Designing an antibody against ThiS

How can an antibody grip a site that mixes oily side chains, opposite charges and a glycine tail offering little but backbone? That is the problem posed by ThiS, a thiamine biosynthesis protein from Bacillota. All structures and outcomes here come from computation, with no experiment behind them.

Target sequence: MIIKINGKTTEIKEPLTIRGLLEEKGIKPGEIVIQYNGDIIDKNRWPEILLKENDELEILRFVGGG

Starting antibody variable domains: VH: QVQLQESGPGLVKPSETLSLTCTVSGGSISGIYYYWGWIRQPPGKGLEWIGSINHNGSTYYNPSLKSRVTISVDTSKNQFSLKMNSMTAADTAVYYCARIQSMESVFTDSGIIYPIDYWGQGTLVTVSS VL: QSALTQPPSVSGAPGQRVAISCTGSSAVNIEEQGVHWYQQLPRTAPKLLIYGNRIRHSGVPDRFSGSQSGTSASLVITGLQPEDEADYFCQSTYDGSIDLVFGTGTKVTVL

A model of the two together, with the target as the first chain:
């Protein structure tokens, strides 16, 4: 299936939840902000949301300053 | 809720030094994900970044102002400060303190981004002869 | 001239759509540095609307949206409301630095 992550078209070869996507991509430890189809979603929703065709994700991580 | 509050004199004489302090409440100035910045806005004009400081005391200054600006942090008081030497009428502006987030995009080759998530209410500083 | 250029003003009637552009010079690579948007209501401090090109800050209505393509970013306001009459600034950083740069600003007028 095809989704957009941070404005870039991305192919996903199998059905994944948002948590499943983060695990597959090896997301580094730290605080993460996710916007799913225009809505900011809490961490407790990540395992509940199954990604579908043409979904749009914005995913940012806090990093150390300096 | 994090809140930022500027304090200092609203009137400064020409050639004198401006000294402002920003008090941070509802959060710690020692957070590793933040820079603490000063921004100014002349009346009816746009926004100008003056400089920033991180929790370690590393400073970053607008090159056009660098020769007369000093930013410092006092973690024991949860405050950071601006000193600007040799004030002129052109320096009349509203001065804001700000919290700057440090963030990166995940899954893409993009740089670190620096949005400002909290602004102080601003304090007008007038330079009057 | 300016590192981030915006139109000086845009206007629309209530319920209409307005768009504000923010164009980076060679000194600002908005493709890598991202663009953030601030609303400044009359006589108030700016407040964050959109960050990372497209993420709405907490409490911002969904009629505000952002996009970025090439050297240009855009803030769109749909369903324009009288309370949207304000100044809007984009912000990024100079390439290879943490030095903040603000756009020239856009006044939105609601007719």
């Amino acid at each position: 299936m095809i989704i957009k992550i941070n404005g870039k078209t991305t192919e996903i070869k199998e059905p994944l939840t948002i948590r499943g996507l983060l695990e597959e991509k090896g997301i580094k430890p730290g605080e993460i902000v996710i916007q799913y189809n225009g809505d900011i979603i809490d961490k407790n929703r990540w395992p509940e949301i199954l990604l579908k065709e043409n979904d749009e994700l914005e995913i940012l991580r806090f990093v150390g300053g300096g | 809720q994090v809140q930022l509050q500027e304090s200092g004199p609203g009137l400064v004489k020409p050639s004198e030094t401006l000294s402002l302090t920003c008090t941070v409440s509802g959060g710690s100035i020692s957070g590793i994900y933040y820079y603490w910045g000063w921004i100014r806005q002349p009346p009816g004009k746009g926004l100008e970044w003056i400089g920033s400081i991180n929790h370690n005391g590393s400073t970053y200054y607008n090159p056009s102002l660098k020769s007369r600006v000093t930013i410092s942090v006092d973690t024991s008081k949860n405050q950071f400060s601006l000193k600007m030497n040799s004030m002129t009428a052109a320096d009349t502006a509203v001065y804001y303190c700000a919290r700057i987030q440090s963030m990166e995009s995940v899954f893409t080759d993009s740089g670190i981004i620096y949005p400002i998530d909290y602004w102080g209410q601003g304090t007008l500083v007038t330079v009057s002869s | 001239q300016s590192a981030l250029t915006q139109p000086p003003s845009v206007s629309g009637a209530p319920g209409q759509r307005v768009a504000i552009s923010c164009t980076g010079s060679s000194a600002v690579n908005i493709e890598e540095q991202g663009v953030h948007w601030y609303q400044q209501l009359p006589r108030t401090a700016p407040k964050l609307l959109i960050y990372g090109n497209r993420i709405r800050h907490s409490g911002v209505p969904d009629r505000f949206s952002g996009s970025q393509s090439g050297t240009s970013a855009s803030l769109v306001i749909t369903g324009l409301q009288p309370e949207d009459e304000a100044d809007y600034f984009c912000q990024s950083t100079y390439d290879g630095s943490i030095d903040l740069v603000f756009g020239t600003g856009t006044k939105v007028t609601v007719l």

Numbering runs sequentially along each chain. Antibody residues are marked heavy-chain or light-chain, and all others belong to the target. Each round mutates the running best, initially the starting design.

Round 1. Q: Heavy-chain Tyr35 (CDR-H1) lies against Gly65 and hydrogen-bonds to the Gly66 backbone, while heavy-chain Phe107 (CDR-H3) nestles among Ile5, Leu22, Lys25, Ile27 and Ile59. How would you describe the predicted impact of Tyr35Leu + Phe107His on binding? A: Strongly negative. The leucine keeps Gly65 but loses the hydrogen bond. The histidine bonds to the Lys25 backbone but contacts only Lys25 and Ile27, and heavy-chain Thr108 leaves Lys8. A polar ring probably suits this oily patch poorly, though either mutation could be responsible.

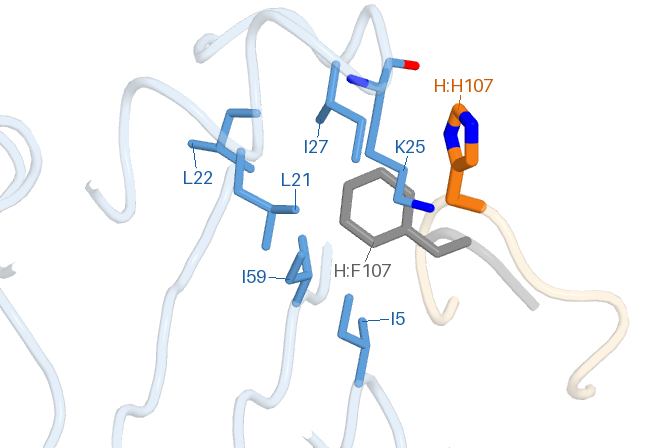
Heavy-chain Phe107His near Ile5, Leu22, Lys25, Ile27 and Ile59, with the old side chain gray, the new one orange and target residues blue. Dashes in these pictures mark polar contacts in a single prediction; some don't hold up in repeat predictions, and the text doesn't count them.

Round 2. Q: In CDR-H3, heavy-chain Glu104 pairs backbones and forms a salt bridge with Arg61, also touching Val63, and heavy-chain Thr108 rests on Lys8. Is Glu104Thr + Thr108Val predicted to bind more tightly or more loosely? A: Much more loosely. The variant has no reliable modelled placement on the target. Losing the charge opposite Arg61 is a plausible cause, but neither mutation is tested alone.

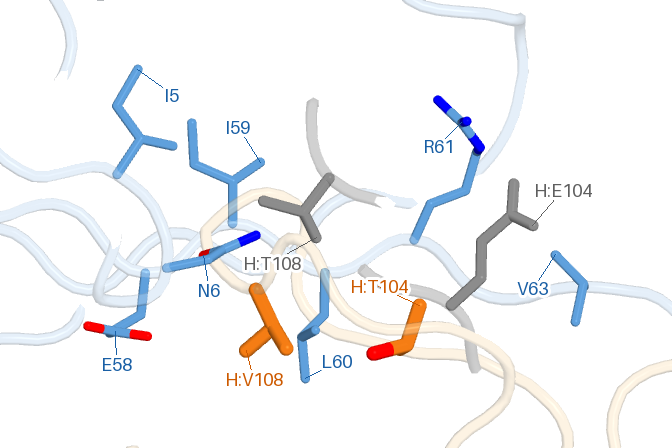
Heavy-chain Glu104Thr + Thr108Val, laid onto the earlier design's pose, near Asn6, Arg61 and Val63.

Round 3. Q: Heavy-chain Ser102 (CDR-H3) touches Val63 and pairs with its backbone. Where does Ser102His stand against the running best in predicted binding? A: About level. The histidine keeps those contacts and adds hydrogen bonding to the Val63 and Gly65 backbone. Heavy-chain Ile32 gains Gly64, while heavy-chain Ile112 loses Val63, so gains and losses may cancel.

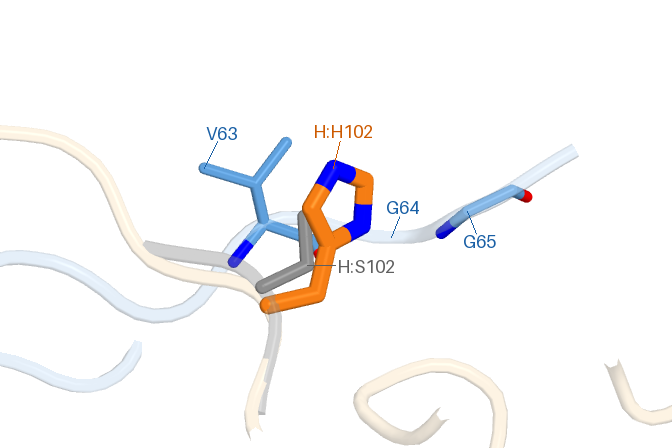
Heavy-chain Ser102His beside Val63, Gly64 and Gly65.

Round 4. Q: Heavy-chain Thr108 leans on Lys8. True or false: Thr108Gln is predicted to favor binding. A: False; binding looks essentially unaffected. Glutamine leans on the same lysine, suggesting that a longer polar side chain finds nothing extra here.

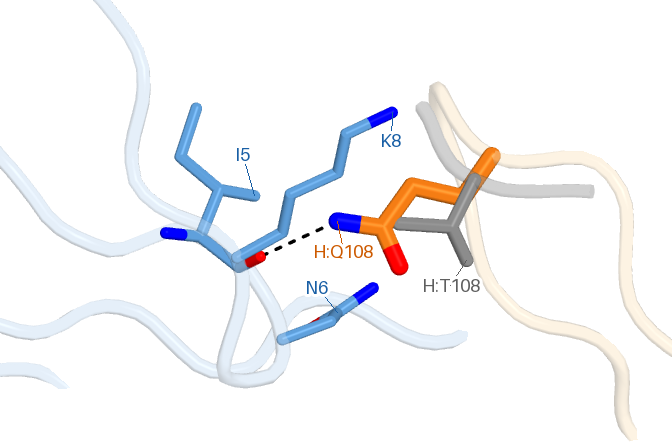
Heavy-chain Thr108Gln near Ile5, Asn6 and Lys8.

Round 5. Q: Light-chain Glu32 (CDR-L1) has no lasting target contact, and light-chain Ile55 (CDR-L2) sits against Glu58 and Leu60. What impact is Glu32Arg + Ile55Val expected to have on binding? A: Positive, and both mutations are carried forward. The arginine makes no lasting contact either, the smaller valine keeps the same partners, and heavy-chain Ser105 loses its hydrogen bond to Asn6. These contacts do not explain the gain.

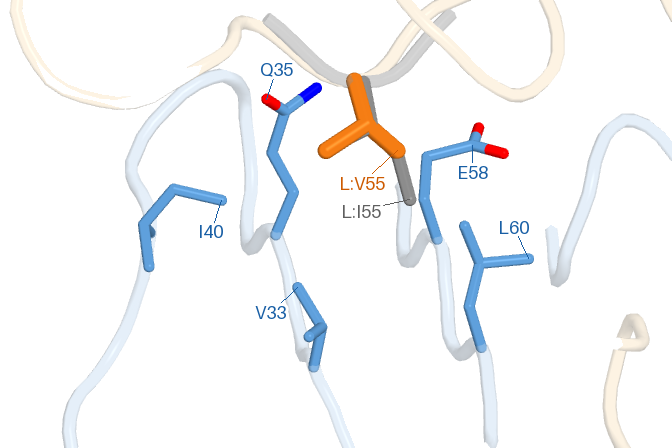
Light-chain Ile55Val near Gln35, Glu58 and Leu60.

Round 6. Q: Heavy-chain Val106 (CDR-H3) hydrogen-bonds through its backbone to Asn6 and Ile59, and fits among Ile27, Ile59, Leu60 and Arg61. Light-chain Arg56 (CDR-L2) bonds through its backbone to Gln35 and also bonds to the Gly38 backbone. Is Val106Phe + Arg56His a tighter or a looser predicted binder? A: Far looser. No dependable bound arrangement emerges. The phenyl ring may be too bulky to preserve the backbone pairing, or the shorter histidine may fall short of Gly38.

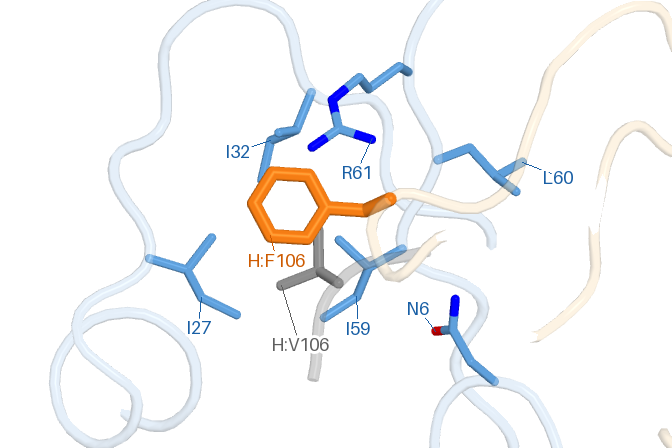
Heavy-chain Val106Phe near Asn6, Ile27, Ile59, Leu60 and Arg61.

Round 7. Q: In CDR-H3, heavy-chain Gln101 rests on Phe62, and heavy-chain Phe107 now contacts Ile5, Lys25, Ile27 and Ile59. Where does Gln101Ala + Phe107Leu stand in predicted binding? A: Ahead, so it becomes the running best. The alanine only grazes Phe62, which heavy-chain Tyr34 now reaches. The leucine keeps Ile5, Lys25 and Ile27, while heavy-chain Val106 loses Leu60. Trimming the glutamine may make room for the tyrosine, and leucine, unlike histidine, stays hydrophobic, but the credit cannot be divided.

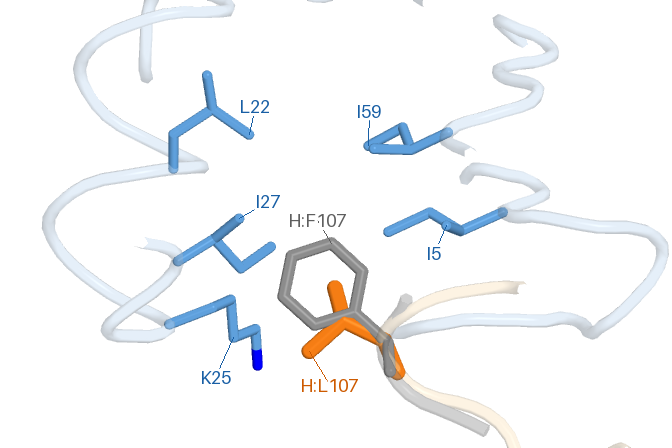
Heavy-chain Phe107Leu near Ile5, Leu22, Lys25, Ile27 and Ile59.

Round 8. Q: Light-chain Tyr51, a framework residue, lies against Leu60, and light-chain Arg56 hydrogen-bonds to Gln35 and Gly38. True or false: Tyr51Phe + Arg56Pro is predicted to favor binding. A: False; it is expected to disfavor binding strongly. Phenylalanine keeps Leu60, but proline merely touches Gln35, and light-chain Arg54 loses its bond to the Asn6 backbone. Proline has no backbone NH or side-chain donor, which probably undoes this polar network, though the missing tyrosine hydroxyl may also matter.

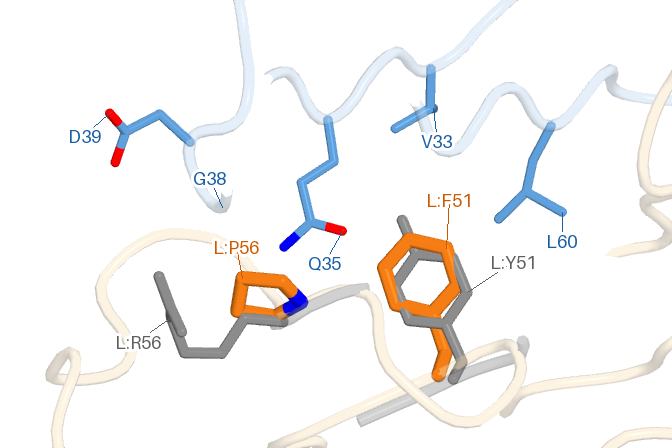
Light-chain Tyr51Phe + Arg56Pro near Gln35, Gly38 and Leu60.

Round 9. Q: Light-chain Tyr51 covers Leu60. How would you describe the predicted impact of Tyr51Glu alone? A: Negative. Glutamate still reaches Leu60, but a charged side chain is probably a poorer partner for leucine than a broad aromatic ring.

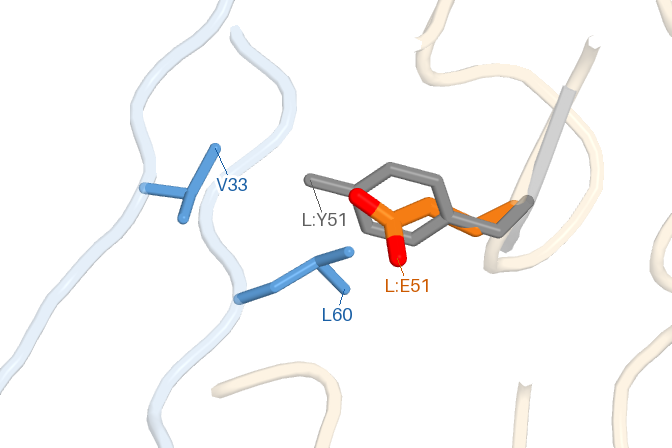
Light-chain Tyr51Glu beside Val33 and Leu60.

Round 10. Q: Heavy-chain Asp109 (CDR-H3) makes no persistent target contact, while light-chain Tyr51 meets Leu60. Is Asp109Ser + Tyr51Val predicted to be tighter or looser? A: Looser. The serine makes no persistent contact either, and valine still touches Leu60. Together with round 9, this hints that tyrosine's size and shape matter beyond hydrophobicity, although the serine could contribute.

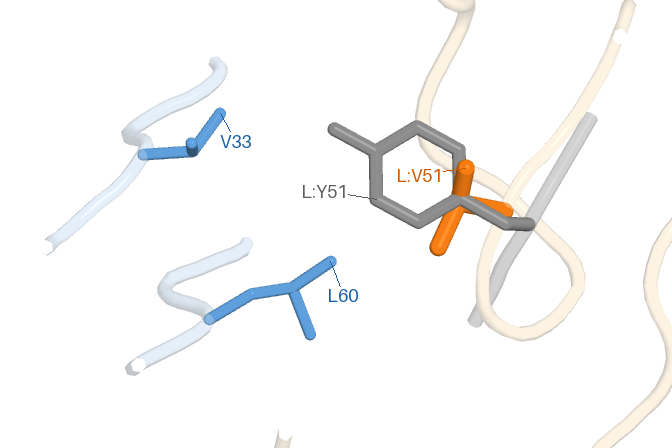
Light-chain Tyr51Val beside Val33 and Leu60.

Round 11. Q: Heavy-chain His55 (CDR-H2) has no regular contact with the target. Where does His55Tyr stand in predicted binding? A: Level with the running best. Tyrosine just brushes Gly65, probably too lightly to matter.

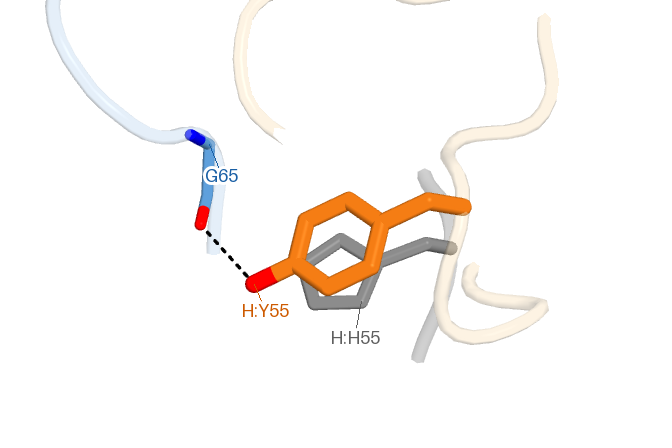
Heavy-chain His55Tyr near Gly65.

Round 12. Q: Heavy-chain Ser105 (CDR-H3) now rests against Asn6 without a hydrogen bond. True or false: Ser105Met is predicted to favor binding. A: True, and the mutation is kept. Methionine retains Asn6 and also reaches Leu60. Its long, flexible, nonpolar side chain likely buries hydrophobic surface that serine cannot reach.

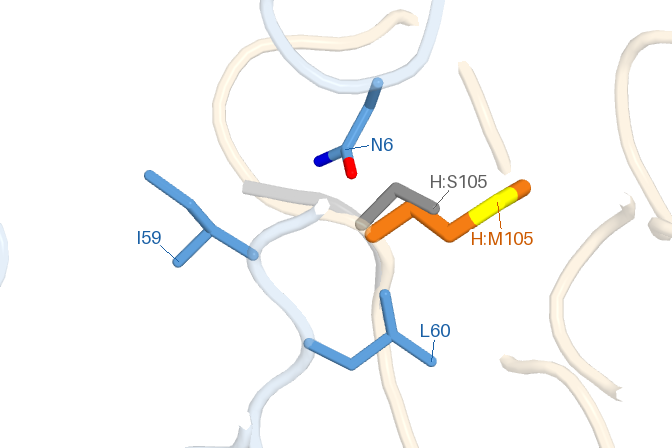
Heavy-chain Ser105Met near Asn6, Ile59 and Leu60.

Round 13. Q: Heavy-chain Val106 bonds through its backbone to Asn6 and Ile59 and touches Ile59 and Arg61. What impact is Val106Ile expected to have on binding? A: Negligible, most likely. Isoleucine keeps these contacts and adds Ile27. Branched like valine, it seems to preserve the strand pairing while adding too little to matter.

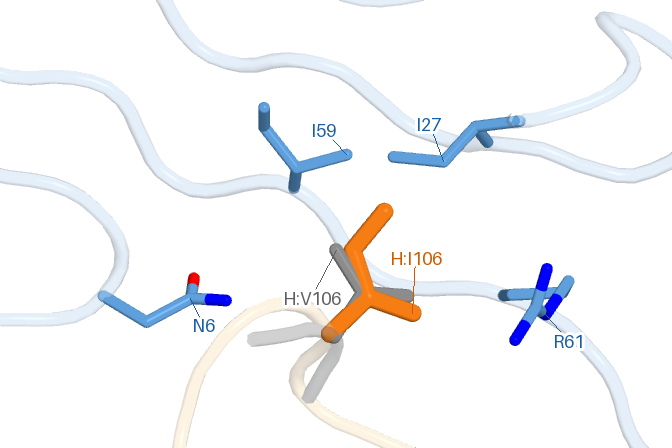
Heavy-chain Val106Ile near Asn6, Ile27, Ile59 and Arg61.

Round 14. Q: Heavy-chain His55 still lacks a target partner. With heavy-chain Met105 in place, is His55Tyr predicted to be tighter or looser? A: Neither; modelled affinity roughly matches the running best. Tyrosine forms no lasting contact, suggesting that this position lies at the margin of the interface.

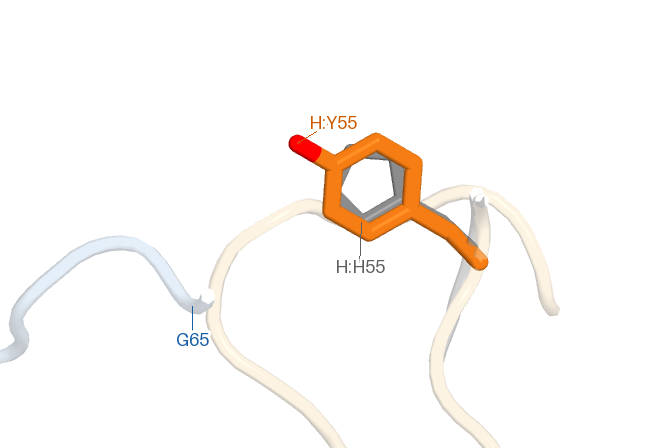
Heavy-chain His55Tyr and the target's Gly65.

Round 15. Q: Heavy-chain Asn54 (CDR-H2), which initially bonded to the Gly65 backbone, now only skims Gly65 and Gly66. Where does Asn54Ser stand in predicted binding? A: About level. The shorter serine loses regular contact with the tail, but there was apparently little left to lose.

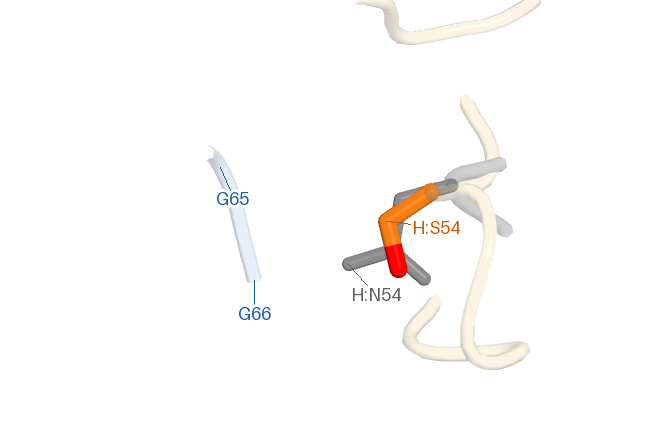
Heavy-chain Asn54Ser near Gly65 and Gly66.

Round 16. Q: Heavy-chain Thr59 (CDR-H2) has no lasting target contact, while heavy-chain Val106 lies along Asn6, Ile59 and Arg61. True or false: Thr59Ala + Val106Ile is predicted to favor binding. A: False; little change is expected. Isoleucine again adds Ile27, and alanine finds no partner, consistent with both mutations being neutral.

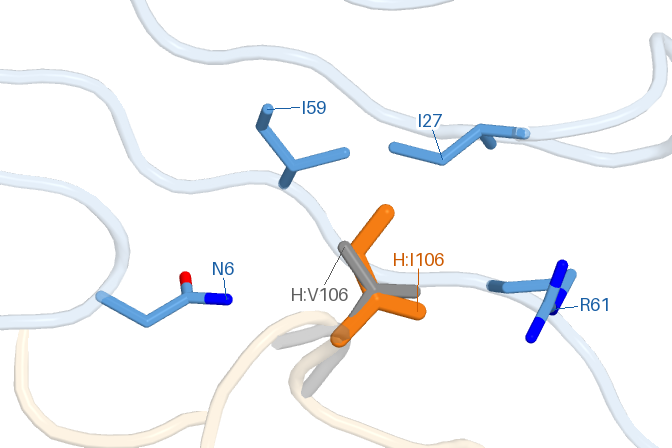
Heavy-chain Val106Ile, from the variant with heavy-chain Thr59Ala, near Ile27, Ile59 and Arg61.

Round 17. Q: Heavy-chain Val106 has those same partners, and light-chain Gly34 (CDR-L1) has no steady one. How would you describe the predicted impact of Val106Ile + Gly34Ala? A: Negligible. Isoleucine reaches Ile27 as before, and the alanine's added methyl group does not engage the target, which probably explains the tie.

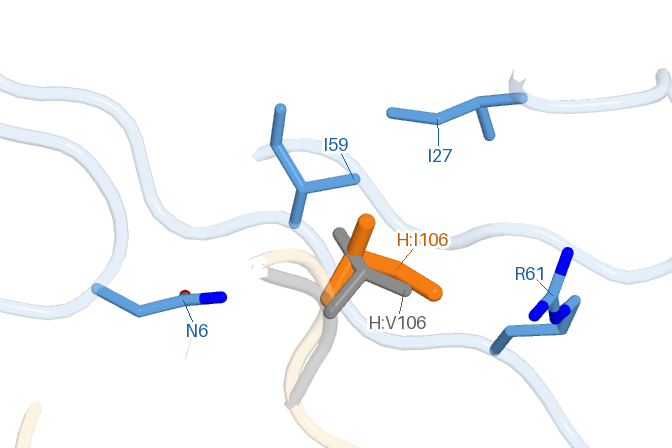
Heavy-chain Val106Ile, from the variant with light-chain Gly34Ala, near Asn6, Ile27 and Ile59.

The overall best is the design from round 12, carrying heavy-chain Gln101Ala + Ser105Met + Phe107Leu and light-chain Glu32Arg + Ile55Val. Its interface is modelled with confidence, and it is predicted to bind far better than the starting design.

Final sequences: VH: QVQLQESGPGLVKPSETLSLTCTVSGGSISGIYYYWGWIRQPPGKGLEWIGSINHNGSTYYNPSLKSRVTISVDTSKNQFSLKMNSMTAADTAVYYCARIASMEMVLTDSGIIYPIDYWGQGTLVTVSS VL: QSALTQPPSVSGAPGQRVAISCTGSSAVNIERQGVHWYQQLPRTAPKLLIYGNRVRHSGVPDRFSGSQSGTSASLVITGLQPEDEADYFCQSTYDGSIDLVFGTGTKVTVL

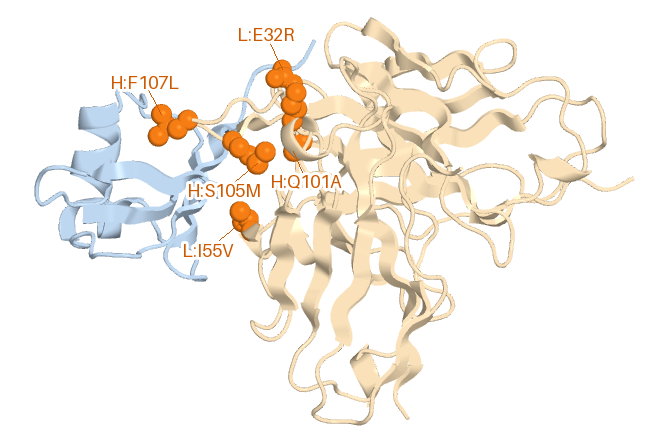
The final complex, with the target pale blue, the antibody pale orange and side chains that differ from the start as orange spheres.

What does this target want? The predictions favor a CDR-H3 that runs along its strand, with heavy-chain positions 102, 104 and 106 pairing backbones with Val63, Arg61 and Ile59. On the heavy chain, they favor glutamate at 104 facing Arg61, valine or isoleucine at 106, and a nonpolar residue such as leucine at 107 against Ile5 and Ile27. Heavy-chain Met103 and Met105 cover Leu60, and Met105 is the only improvement traced to a single mutation. The CDR-H1 tyrosines line Phe62 and the glycine tail.

On the light chain, the predictions favor tyrosine at 51 and a branched hydrophobic residue at 55 against Leu60, with Arg54 facing Glu58 and Arg56 bonding to Gln35 and Gly38. They argue against glutamate at light-chain 51. Less certainly, because these mutations came in pairs, they argue against valine there, proline or histidine at light-chain 56, and heavy-chain Leu35, Thr104, Phe106 and His107. The mutations tried in CDR-H2 bring no predicted gain.